# An antibody Fv against ArsR

Our starting design was an antibody Fv modeled against the regulatory protein ArsR from Fluviicola, possibly a single domain of it.

Target: MGAIKFANYPQTQIRKSDVARAVSVPARITILKEIIAEGRTNGLYLTEVLRLSQPTIHHHLMVLKSSGLIKGDYFEESYFWYLNSECENELNAISWFLED

Starting design: VH: EVQLQESGPSLVKPSQTLSLTCSVTGDFASFMAWSWIRKFPGNKLEYMGYIGFFKKHYYHPSLKSRISITRDTSKNQHYLQLSSVTTEDTATYYCANFALSYWGEGTLVTVSA VL: DIVLTQSPATLSVTPGDSVSLSCRASQSIGRKLHWYQQKSHESPRLLIKYTSFRYSGIPSRFSGSGSGTDFTLSINSVETEDFGMYFCQQSEKKLATFGGGTKLEIK

This is the structural model for those sequences.
Amino acid sequence: MGAIKFANYPQTQIRKSDVARAVSVPARITILKEIIAEGRTNGLYLTEVLRLSQPTIHHHLMVLKSSGLIKGDYFEESYFWYLNSECENELNAISWFLED
Amino acid sequence: EVQLQESGPSLVKPSQTLSLTCSVTGDFASFMAWSWIRKFPGNKLEYMGYIGFFKKHYYHPSLKSRISITRDTSKNQHYLQLSSVTTEDTATYYCANFALSYWGEGTLVTVSA
Amino acid sequence: DIVLTQSPATLSVTPGDSVSLSCRASQSIGRKLHWYQQKSHESPRLLIKYTSFRYSGIPSRFSGSGSGTDFTLSINSVETEDFGMYFCQQSEKKLATFGGGTKLEIK
């Protein structure tokens, strides 16, 4: 019975919940602010900024990616993370977390 | 990559308003915050302020009464207006992203009678 | 405002020399100190972020160190293309500030 309960929610509520979870941790707020500031980021740079291990940074990036807020791709020989251009409404909804 | 290009007049008379446009192209430019910086004769750099994606701004305290930074997201442009200029405002003006990792080519603005 | 004081103002060297450029902050900025190069008629070029992180495409002869208030940019074996102005910049506060610059010139 417990596992079946998760099928009762509309997809729009699940998406909103995923976005809310993405910004519920200070490290992920910091990552988003760095991407806004730089345009793109990478894992090594973020270990310097946050002073966290690479596995921890990777976990946070995967949570942000799963929320749809960021995308990753290769540019030349390096892998970069950047804001998903299709998420303007979601970014506006969390703008309070991203502004100083 | 993000590419920035300043445009506007190179000569402005004292007491007029200096108006510059920064045009932005390239990947990753969506949702970025944008800055203006100027370089005086003698190689002194001054951060002037920024405009965020969410249209919040920040201005250098000494410029606060004279400066306006705005943006038009649909045109991928942002703008600098500096009113009541004097010869002390003669500088090369740069637009850049908030983190100052991408810079425009710069445009020399001379304030002279 | 956070004042950044760079020294020396001018550094005259022969290609192949190794040099160090100093930047001192008027208050602690942690590791939020960044280094730029500006050659004649060019825009500033980011070299080092967060004290020691070499930016993409920057040659390994450039390195940075320091923390708190004292920071150093080192260039190991200066090349002819390295001559120009070097600026430090802090991001601890909303009001970014720059050092006065060090001019690296050929002896």
């Amino acid at each position: 019975m417990g596992a079946i309960k998760f099928a009762n929610y509309p997809q729009t509520q699940i998406r909103k919940s995923d976005v809310a979870r993405a910004v519920s941790v200070p490290a992920r707020i910091t990552i988003l602010k760095e991407i806004i500031a730089e345009g793109r980021t990478n894992g090594l740079y973020l270990t310097e900024v946050l002073r966290l291990s690479q596995p921890t940074i990777h976990h946070h990036l995967m949570v942000l990616k799963s929320s749809g807020l960021i995308k990753g791709d290769y540019f030349e020989e390096s892998y970069f993370w950047y804001l998903n251009s299709e998420c303007e409404n979601e970014l506006n909804a969390i703008s309070w977390f991203l502004e100083d | 990559e993000v590419q920035l290009q300043e445009s506007g007049p190179s000569l402005v008379k004292p007491s007029q308003t200096l108006s510059l446009t920064c045009s932005v192209t390239g990947d990753f430019a969506s949702f970025m915050a944008w800055s203006w910086i100027r370089k005086f004769p003698g190689n002194k750099l001054e951060y002037m302020g920024y405009i965020g994606f969410f249209k919040k701004h920040y201005y250098h305290p000494s410029l606060k009464s004279r400066i306006s930074i705005t943006r038009d997201t649909s045109k991928n442009q942002h703008y600098l207006q500096l009113s009541s200029v004097t010869t002390e405002d003669t500088a090369t003006y740069y637009c850049a992203n908030f983190a100052l990792s991408y810079w425009g080519e710069g445009t020399l603005v001379t304030v002279s009678a | 405002d956070i004042v950044l004081t760079q020294s020396p103002a001018t550094l005259s060297v022969t290609p192949g020399d190794s040099v160090s450029l100093s930047c001192r902050a008027s208050q602690s900025i942690g590791r939020k100190l960044h280094w730029y190069q500006q050659k004649s008629h060019e825009s500033p070029r980011l070299l080092i972020k967060y004290t020691s992180f070499r930016y993409s495409g920057i040659p390994s002869r450039f390195s940075g160190s320091g923390s708190g208030t004292d920071f150093t940019l080192s260039i190991n074996s200066v090349e002819t293309e390295d001559f120009g102005m070097y600026f430090c910049q802090q991001s601890e506060k909303k009001l970014a500030t720059f050092g006065g610059g060090t001019k690296l010139e050929i002896k």

Numbering runs sequentially along each chain, without an antibody numbering scheme. The structures were modeled, so every effect on binding described here is a prediction.

The heavy chain's CDR-H3 lay against target Ala37 and Glu38, where a helix ends. CDR-H1 reached across to the target's strands, and CDR-H2 met the helix running from Glu88 to Ser95. The light chain covered target Tyr45, Glu48 and Val49. Each variant was made from, and compared with, the best design so far, our working design.

## Around target Glu38 and the flanking helices

Heavy-chain Ala33Trp with light-chain Lys49Ile scored far below the starting design. Framework Lys49 had formed a salt bridge with target Glu38, and Ala33 in CDR-H1 had grazed target Ile36. The variant could not be placed reliably, so lost charge pairing and crowding by tryptophan were only possible explanations.

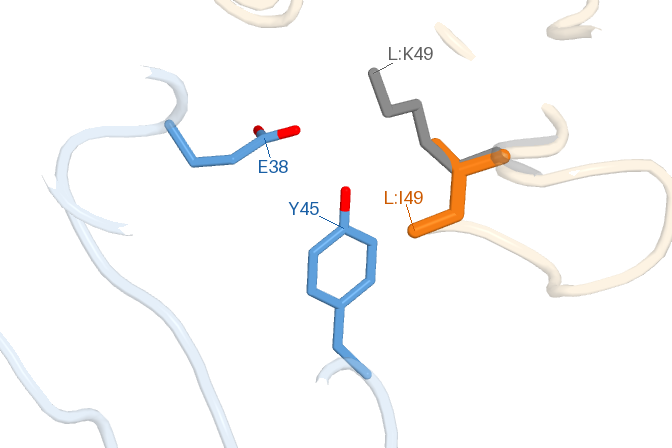
Light-chain Lys49Ile, overlaid on the earlier pose near target Glu38 and Tyr45, with the old side chain gray, the new one orange and target residues blue. Here and below, any dashes link polar atoms that lie close in one sampled model; only those that persist from model to model count as bonds in the text.

Heavy-chain Met32Asn/Phe54Arg with light-chain Phe53Ala was predicted to be deleterious. In CDR-H2, arginine paired with target Glu99 but gave up phenylalanine's contacts with Leu91, Asn92 and Leu98. Asn32 in CDR-H1 and Ala53 in CDR-L2 only brushed the target. The salt bridge apparently could not repay so much lost packing.

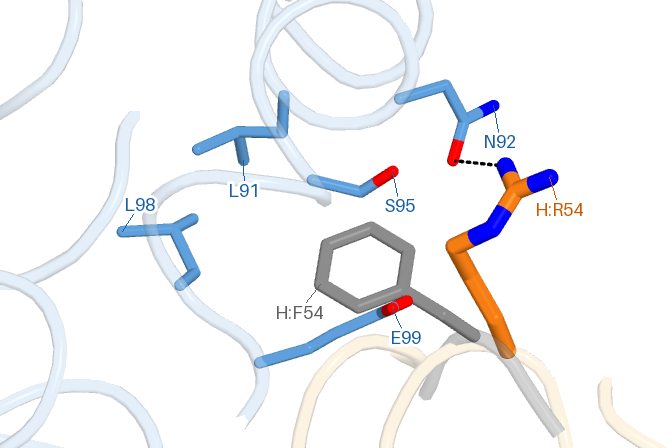
Heavy-chain Phe54Arg beside target Leu91, Asn92, Ser95, Leu98 and Glu99.

Heavy-chain Asn97His with light-chain Arg31Tyr/Tyr55Ile scored far below the working design. Histidine in CDR-H3 kept the hydrogen bond to target Ala37's backbone and added one to Glu38's. However, Tyr31 in CDR-L1 lost the salt bridge to target Glu48, and Ile55 in CDR-L2 lost a faint contact with Glu38. The extra hydrogen bond did not rescue the combination.

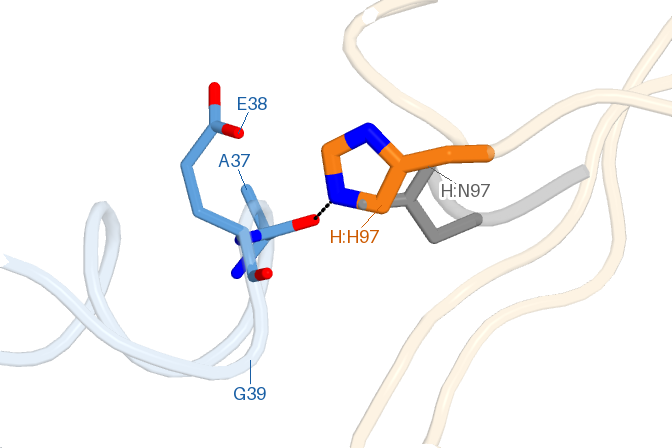
Heavy-chain Asn97His beside target Ala37, Glu38 and Gly39.

For heavy-chain Lys56Ile with light-chain Lys49Tyr/Phe53Asn, the prediction was strongly deleterious, and no dependable binding arrangement emerged. Lys56 in CDR-H2 had paired with target Glu99, Lys49 with target Glu38, and Phe53 had covered target Tyr45. Removing positive charges from an acidic surface, along with an aromatic ring, plausibly left too little to hold the complex.

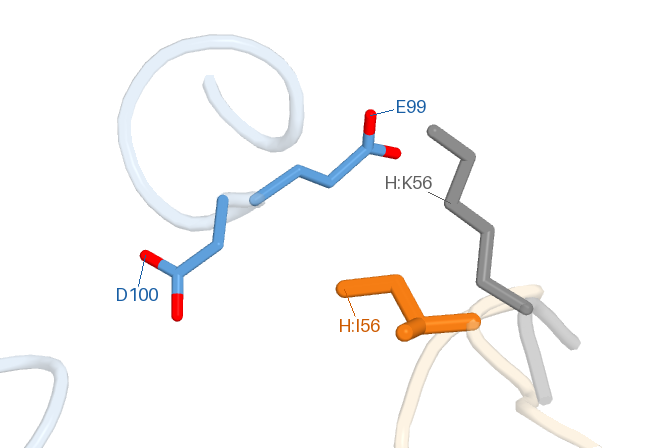
Heavy-chain Lys56Ile near target Glu99 and Asp100.

## CDR-H3 and the light-chain loops

Heavy-chain Asn97Tyr with light-chain Phe53Met scored below the working design. Methionine retained phenylalanine's contacts with target Leu44, Tyr45 and Glu48, but Tyr97 lost the bond to target Ala37. The Fv shifted, pulling heavy-chain Phe28 off target Gly39 and Arg40.

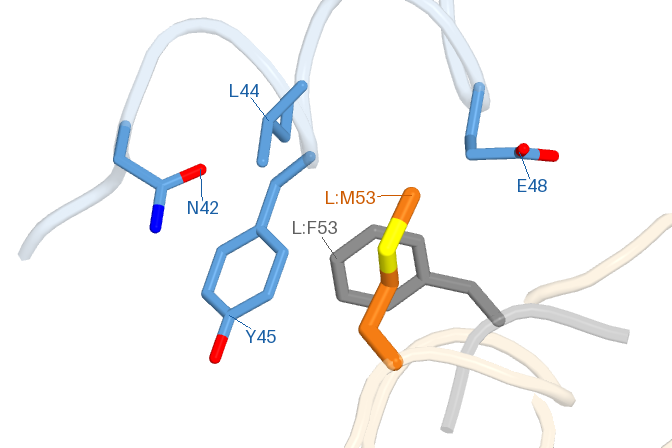
Light-chain Phe53Met beside target Asn42, Leu44, Tyr45 and Glu48.

Heavy-chain Asn97Ile with light-chain Tyr50Asn was predicted to be neutral, and we kept the starting design. Ile97 had no lasting target contact, while Asn50 in CDR-L2 stayed against target Tyr45 but lost the hydrogen bond to Glu34. The Fv shifted again, bringing heavy-chain Phe53 onto target Ile36 and heavy-chain Phe98 onto Gly39. Such new contacts may have offset the losses.

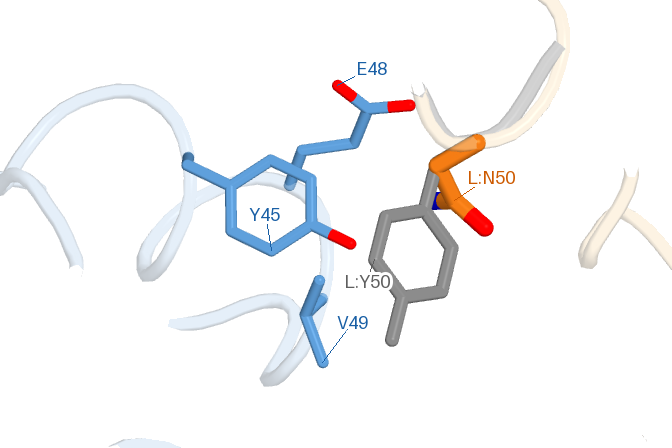
Light-chain Tyr50Asn near target Tyr45, Glu48 and Val49, with the old binder overlaid on the new pose.

Heavy-chain Tyr102Pro with light-chain Arg31Ile scored far below the working design. Ile31 lost arginine's contacts with target Glu48 and Arg51. Tyr102 had only skimmed the target, yet heavy-chain Asn97 and Ala99 both lost their bonds to target Ala37. Proline restricts the backbone and may have distorted CDR-H3, although the two mutations were not separated.

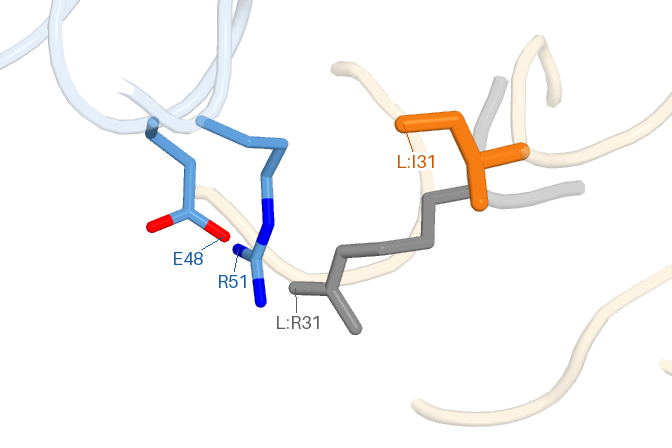
Light-chain Arg31Ile near target Glu48 and Arg51.

## The heavy chain's aromatic contacts

Heavy-chain Phe53Tyr/Phe54Leu, both in CDR-H2, was predicted to be deleterious. Tyr53 rested against target Glu88 as before. Leu54 still reached target Asn92 and Ser95, but no longer Leu91, Leu98 or Glu99, suggesting that a smaller hydrophobic side chain covered this helix less well.

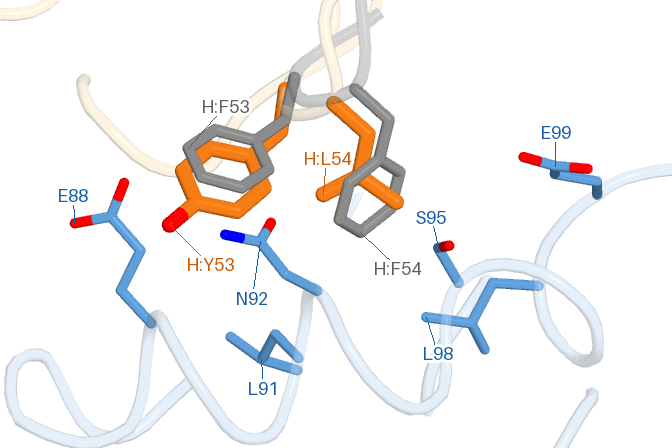
Heavy-chain Phe53Tyr/Phe54Leu beside target Glu88, Leu91, Asn92, Ser95, Leu98 and Glu99.

Heavy-chain Asp27Tyr/Phe28Tyr/Asn97Leu scored about level with the working design and was not kept. In CDR-H1, Tyr27 settled against target Phe75 while Tyr28 left the target. Leu97 and heavy-chain Ala99 lost their bonds to target Ala37, but heavy-chain Phe98 moved onto Gly39 and Arg40. Again, rearranged packing seemed able to compensate for missing hydrogen bonds.

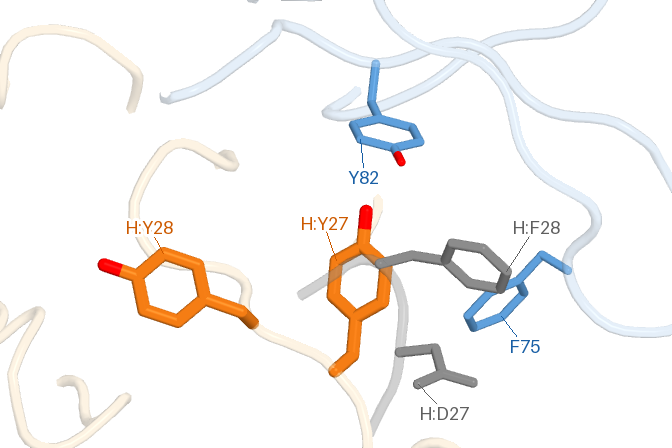
Heavy-chain Asp27Tyr/Phe28Tyr near target Phe75 and Tyr82, with the old binder overlaid on the new pose.

## The Tyr45 helix and the Ala37 backbone

Heavy-chain Phe98Leu with light-chain Ser52Asp/Phe53Ile scored above the starting design and became the working design. Leu98 in CDR-H3 kept the contact with target Ala37. In CDR-L2, Ile53 traded target Leu44 for Val49 while retaining Tyr45 and Glu48, and Asp52 made no stable contact. Light-chain Arg31 exchanged its salt bridge for a hydrogen bond to target Val49's backbone. Branched isoleucine may have fitted this helix better, but no mutation could be credited alone.

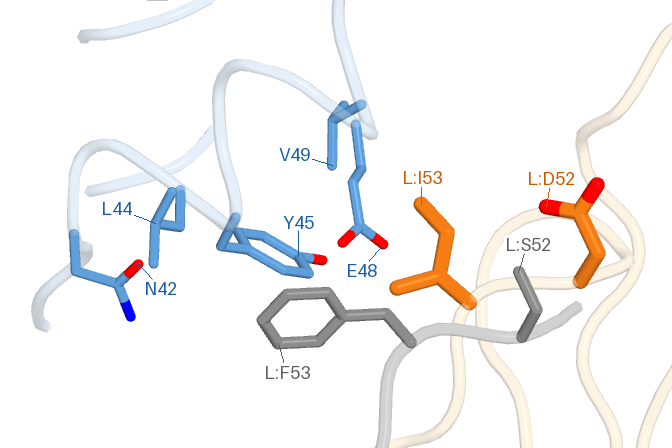
Light-chain Ser52Asp/Phe53Ile beside target Asn42, Leu44, Tyr45, Glu48 and Val49.

Heavy-chain Phe53Trp/Asn97Gly with light-chain Ile53Val was predicted to be deleterious relative to this new working design. Tryptophan added contact with target Leu91, but the shorter valine no longer reached target Val49. Gly97 could not bond to target Ala37, and heavy-chain Ala99 lost its bond there too. Together, these losses may have outweighed the gain.

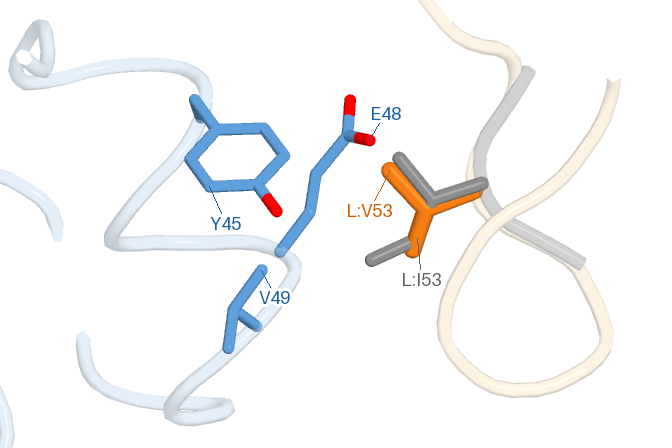
Light-chain Ile53Val beside target Tyr45, Glu48 and Val49.

Heavy-chain Leu98Phe/Tyr102His with light-chain Lys94Pro scored below the working design. The CDR-H3 mutations changed little, with Phe98 still against target Ala37 and His102 still grazing Glu38. The clearest loss was in CDR-L3, where Pro94 gave up lysine's packing and hydrogen bond with target Asp100.

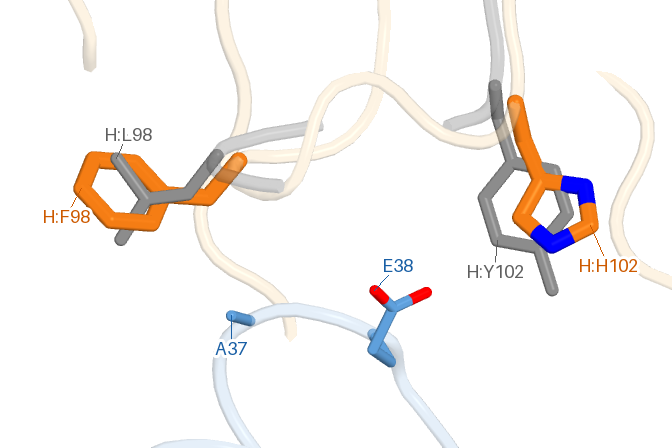
Heavy-chain Leu98Phe/Tyr102His near target Ala37 and Glu38.

## The surface around target Leu91

The prediction for heavy-chain Phe54Ser/Asn97His was deleterious. Serine replaced broad packing across target Ile36 and the Leu91 helix with a hydrogen bond to Glu99, while His97 preserved the bond to target Ala37. Neighboring heavy-chain Phe53 took over part of the vacated surface, apparently without making up for the missing ring.

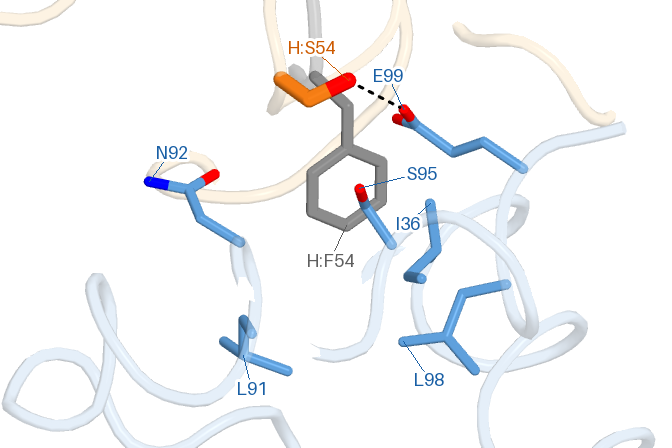
Heavy-chain Phe54Ser beside target Ile36, Leu91, Asn92, Ser95, Leu98 and Glu99.

Heavy-chain Phe31Met/Ala99Gly was predicted to be beneficial and was carried forward. Met31 in CDR-H1 kept target Leu83 and Ser85 but released Glu88 and Leu91, the latter now met by heavy-chain Phe53. Gly99 retained the backbone bond to target Ala37, which requires no side chain, and heavy-chain Asn97 gained a hydrogen bond to target Glu38. Less bulk may have let the loops seat better.

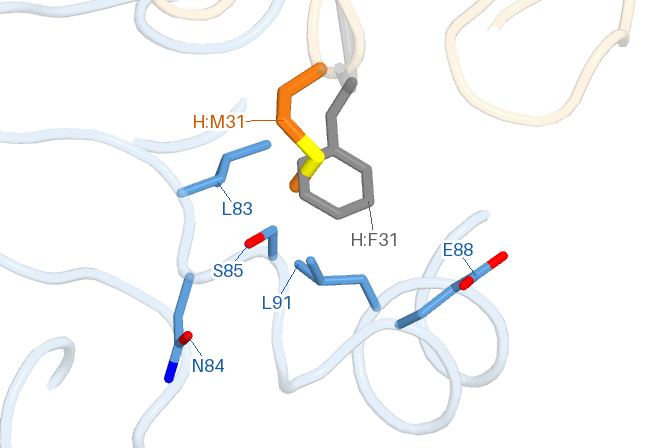
Heavy-chain Phe31Met beside target Leu83, Asn84, Ser85, Glu88 and Leu91.

Heavy-chain Ala29Leu/Phe53Leu with light-chain Tyr55Trp scored above the working design and replaced it. Leu53 contacted target Ile36 where phenylalanine had met Leu91, and Trp55 reached target Tyr45, which tyrosine had not. Position 29 in CDR-H1 remained off the target. Either new hydrophobic contact could have contributed.

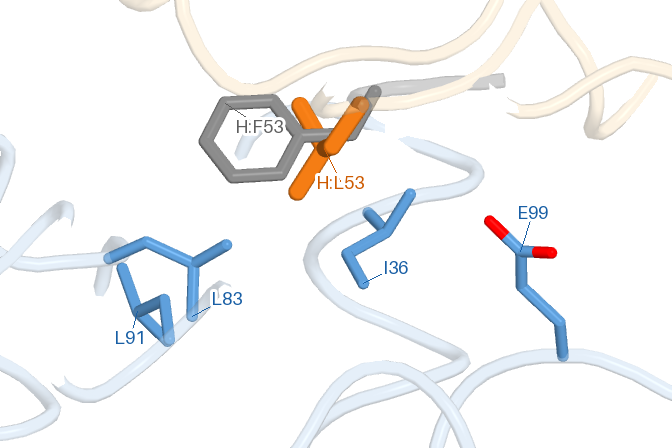
Heavy-chain Phe53Leu beside target Ile36, Leu83, Leu91 and Glu99.

## What this target wants from a binder

That variant was the best overall, scoring far above the start, with a confidently modeled interface. It carried heavy-chain Ala29Leu/Phe31Met/Phe53Leu/Phe98Leu/Ala99Gly and light-chain Ser52Asp/Phe53Ile/Tyr55Trp.

Final design: VH: EVQLQESGPSLVKPSQTLSLTCSVTGDFLSMMAWSWIRKFPGNKLEYMGYIGLFKKHYYHPSLKSRISITRDTSKNQHYLQLSSVTTEDTATYYCANLGLSYWGEGTLVTVSA VL: DIVLTQSPATLSVTPGDSVSLSCRASQSIGRKLHWYQQKSHESPRLLIKYTDIRWSGIPSRFSGSGSGTDFTLSINSVETEDFGMYFCQQSEKKLATFGGGTKLEIK

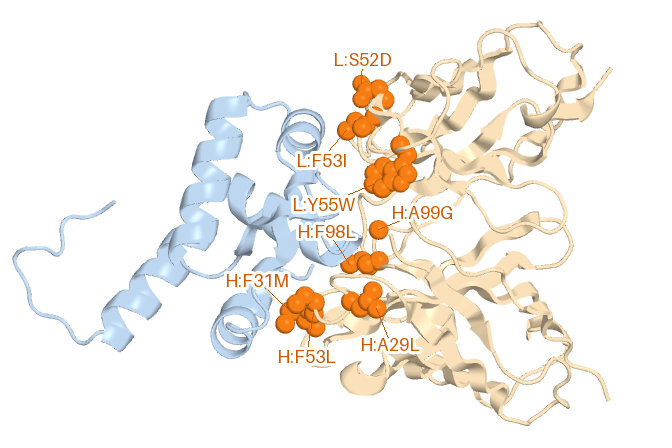
The final complex, with the target pale blue, the binder pale orange and side chains that differ from the start as orange spheres.

The predictions favored a close approach to target Ile36, Ala37 and Glu38. Small heavy-chain Ala33 and Gly99 bonded backbone to backbone there, with aliphatic Leu53 and Leu98 alongside. Heavy-chain Asn97 added hydrogen bonds, although variants with isoleucine or leucine there were neutral.

On the flanks, they favored hydrophobic cover: heavy-chain Phe54 on the target's Leu91 helix, heavy-chain Met31 at Leu83, and light-chain Ile53 and Trp55 around Tyr45. They also favored basic side chains near acidic target residues: light-chain Lys49 at Glu38, light-chain Arg31 near Glu48, heavy-chain Lys56 near Glu99 and light-chain Lys94 at Asp100. In the final model, light-chain Asp52 also paired with target Arg51.

The predictions disfavored variants that removed those basic residues, replaced heavy-chain Phe54, shortened light-chain Ile53 or put proline at heavy-chain 102 or light-chain 94. Because mutations always came in groups, these preferences remain inferences from combinations.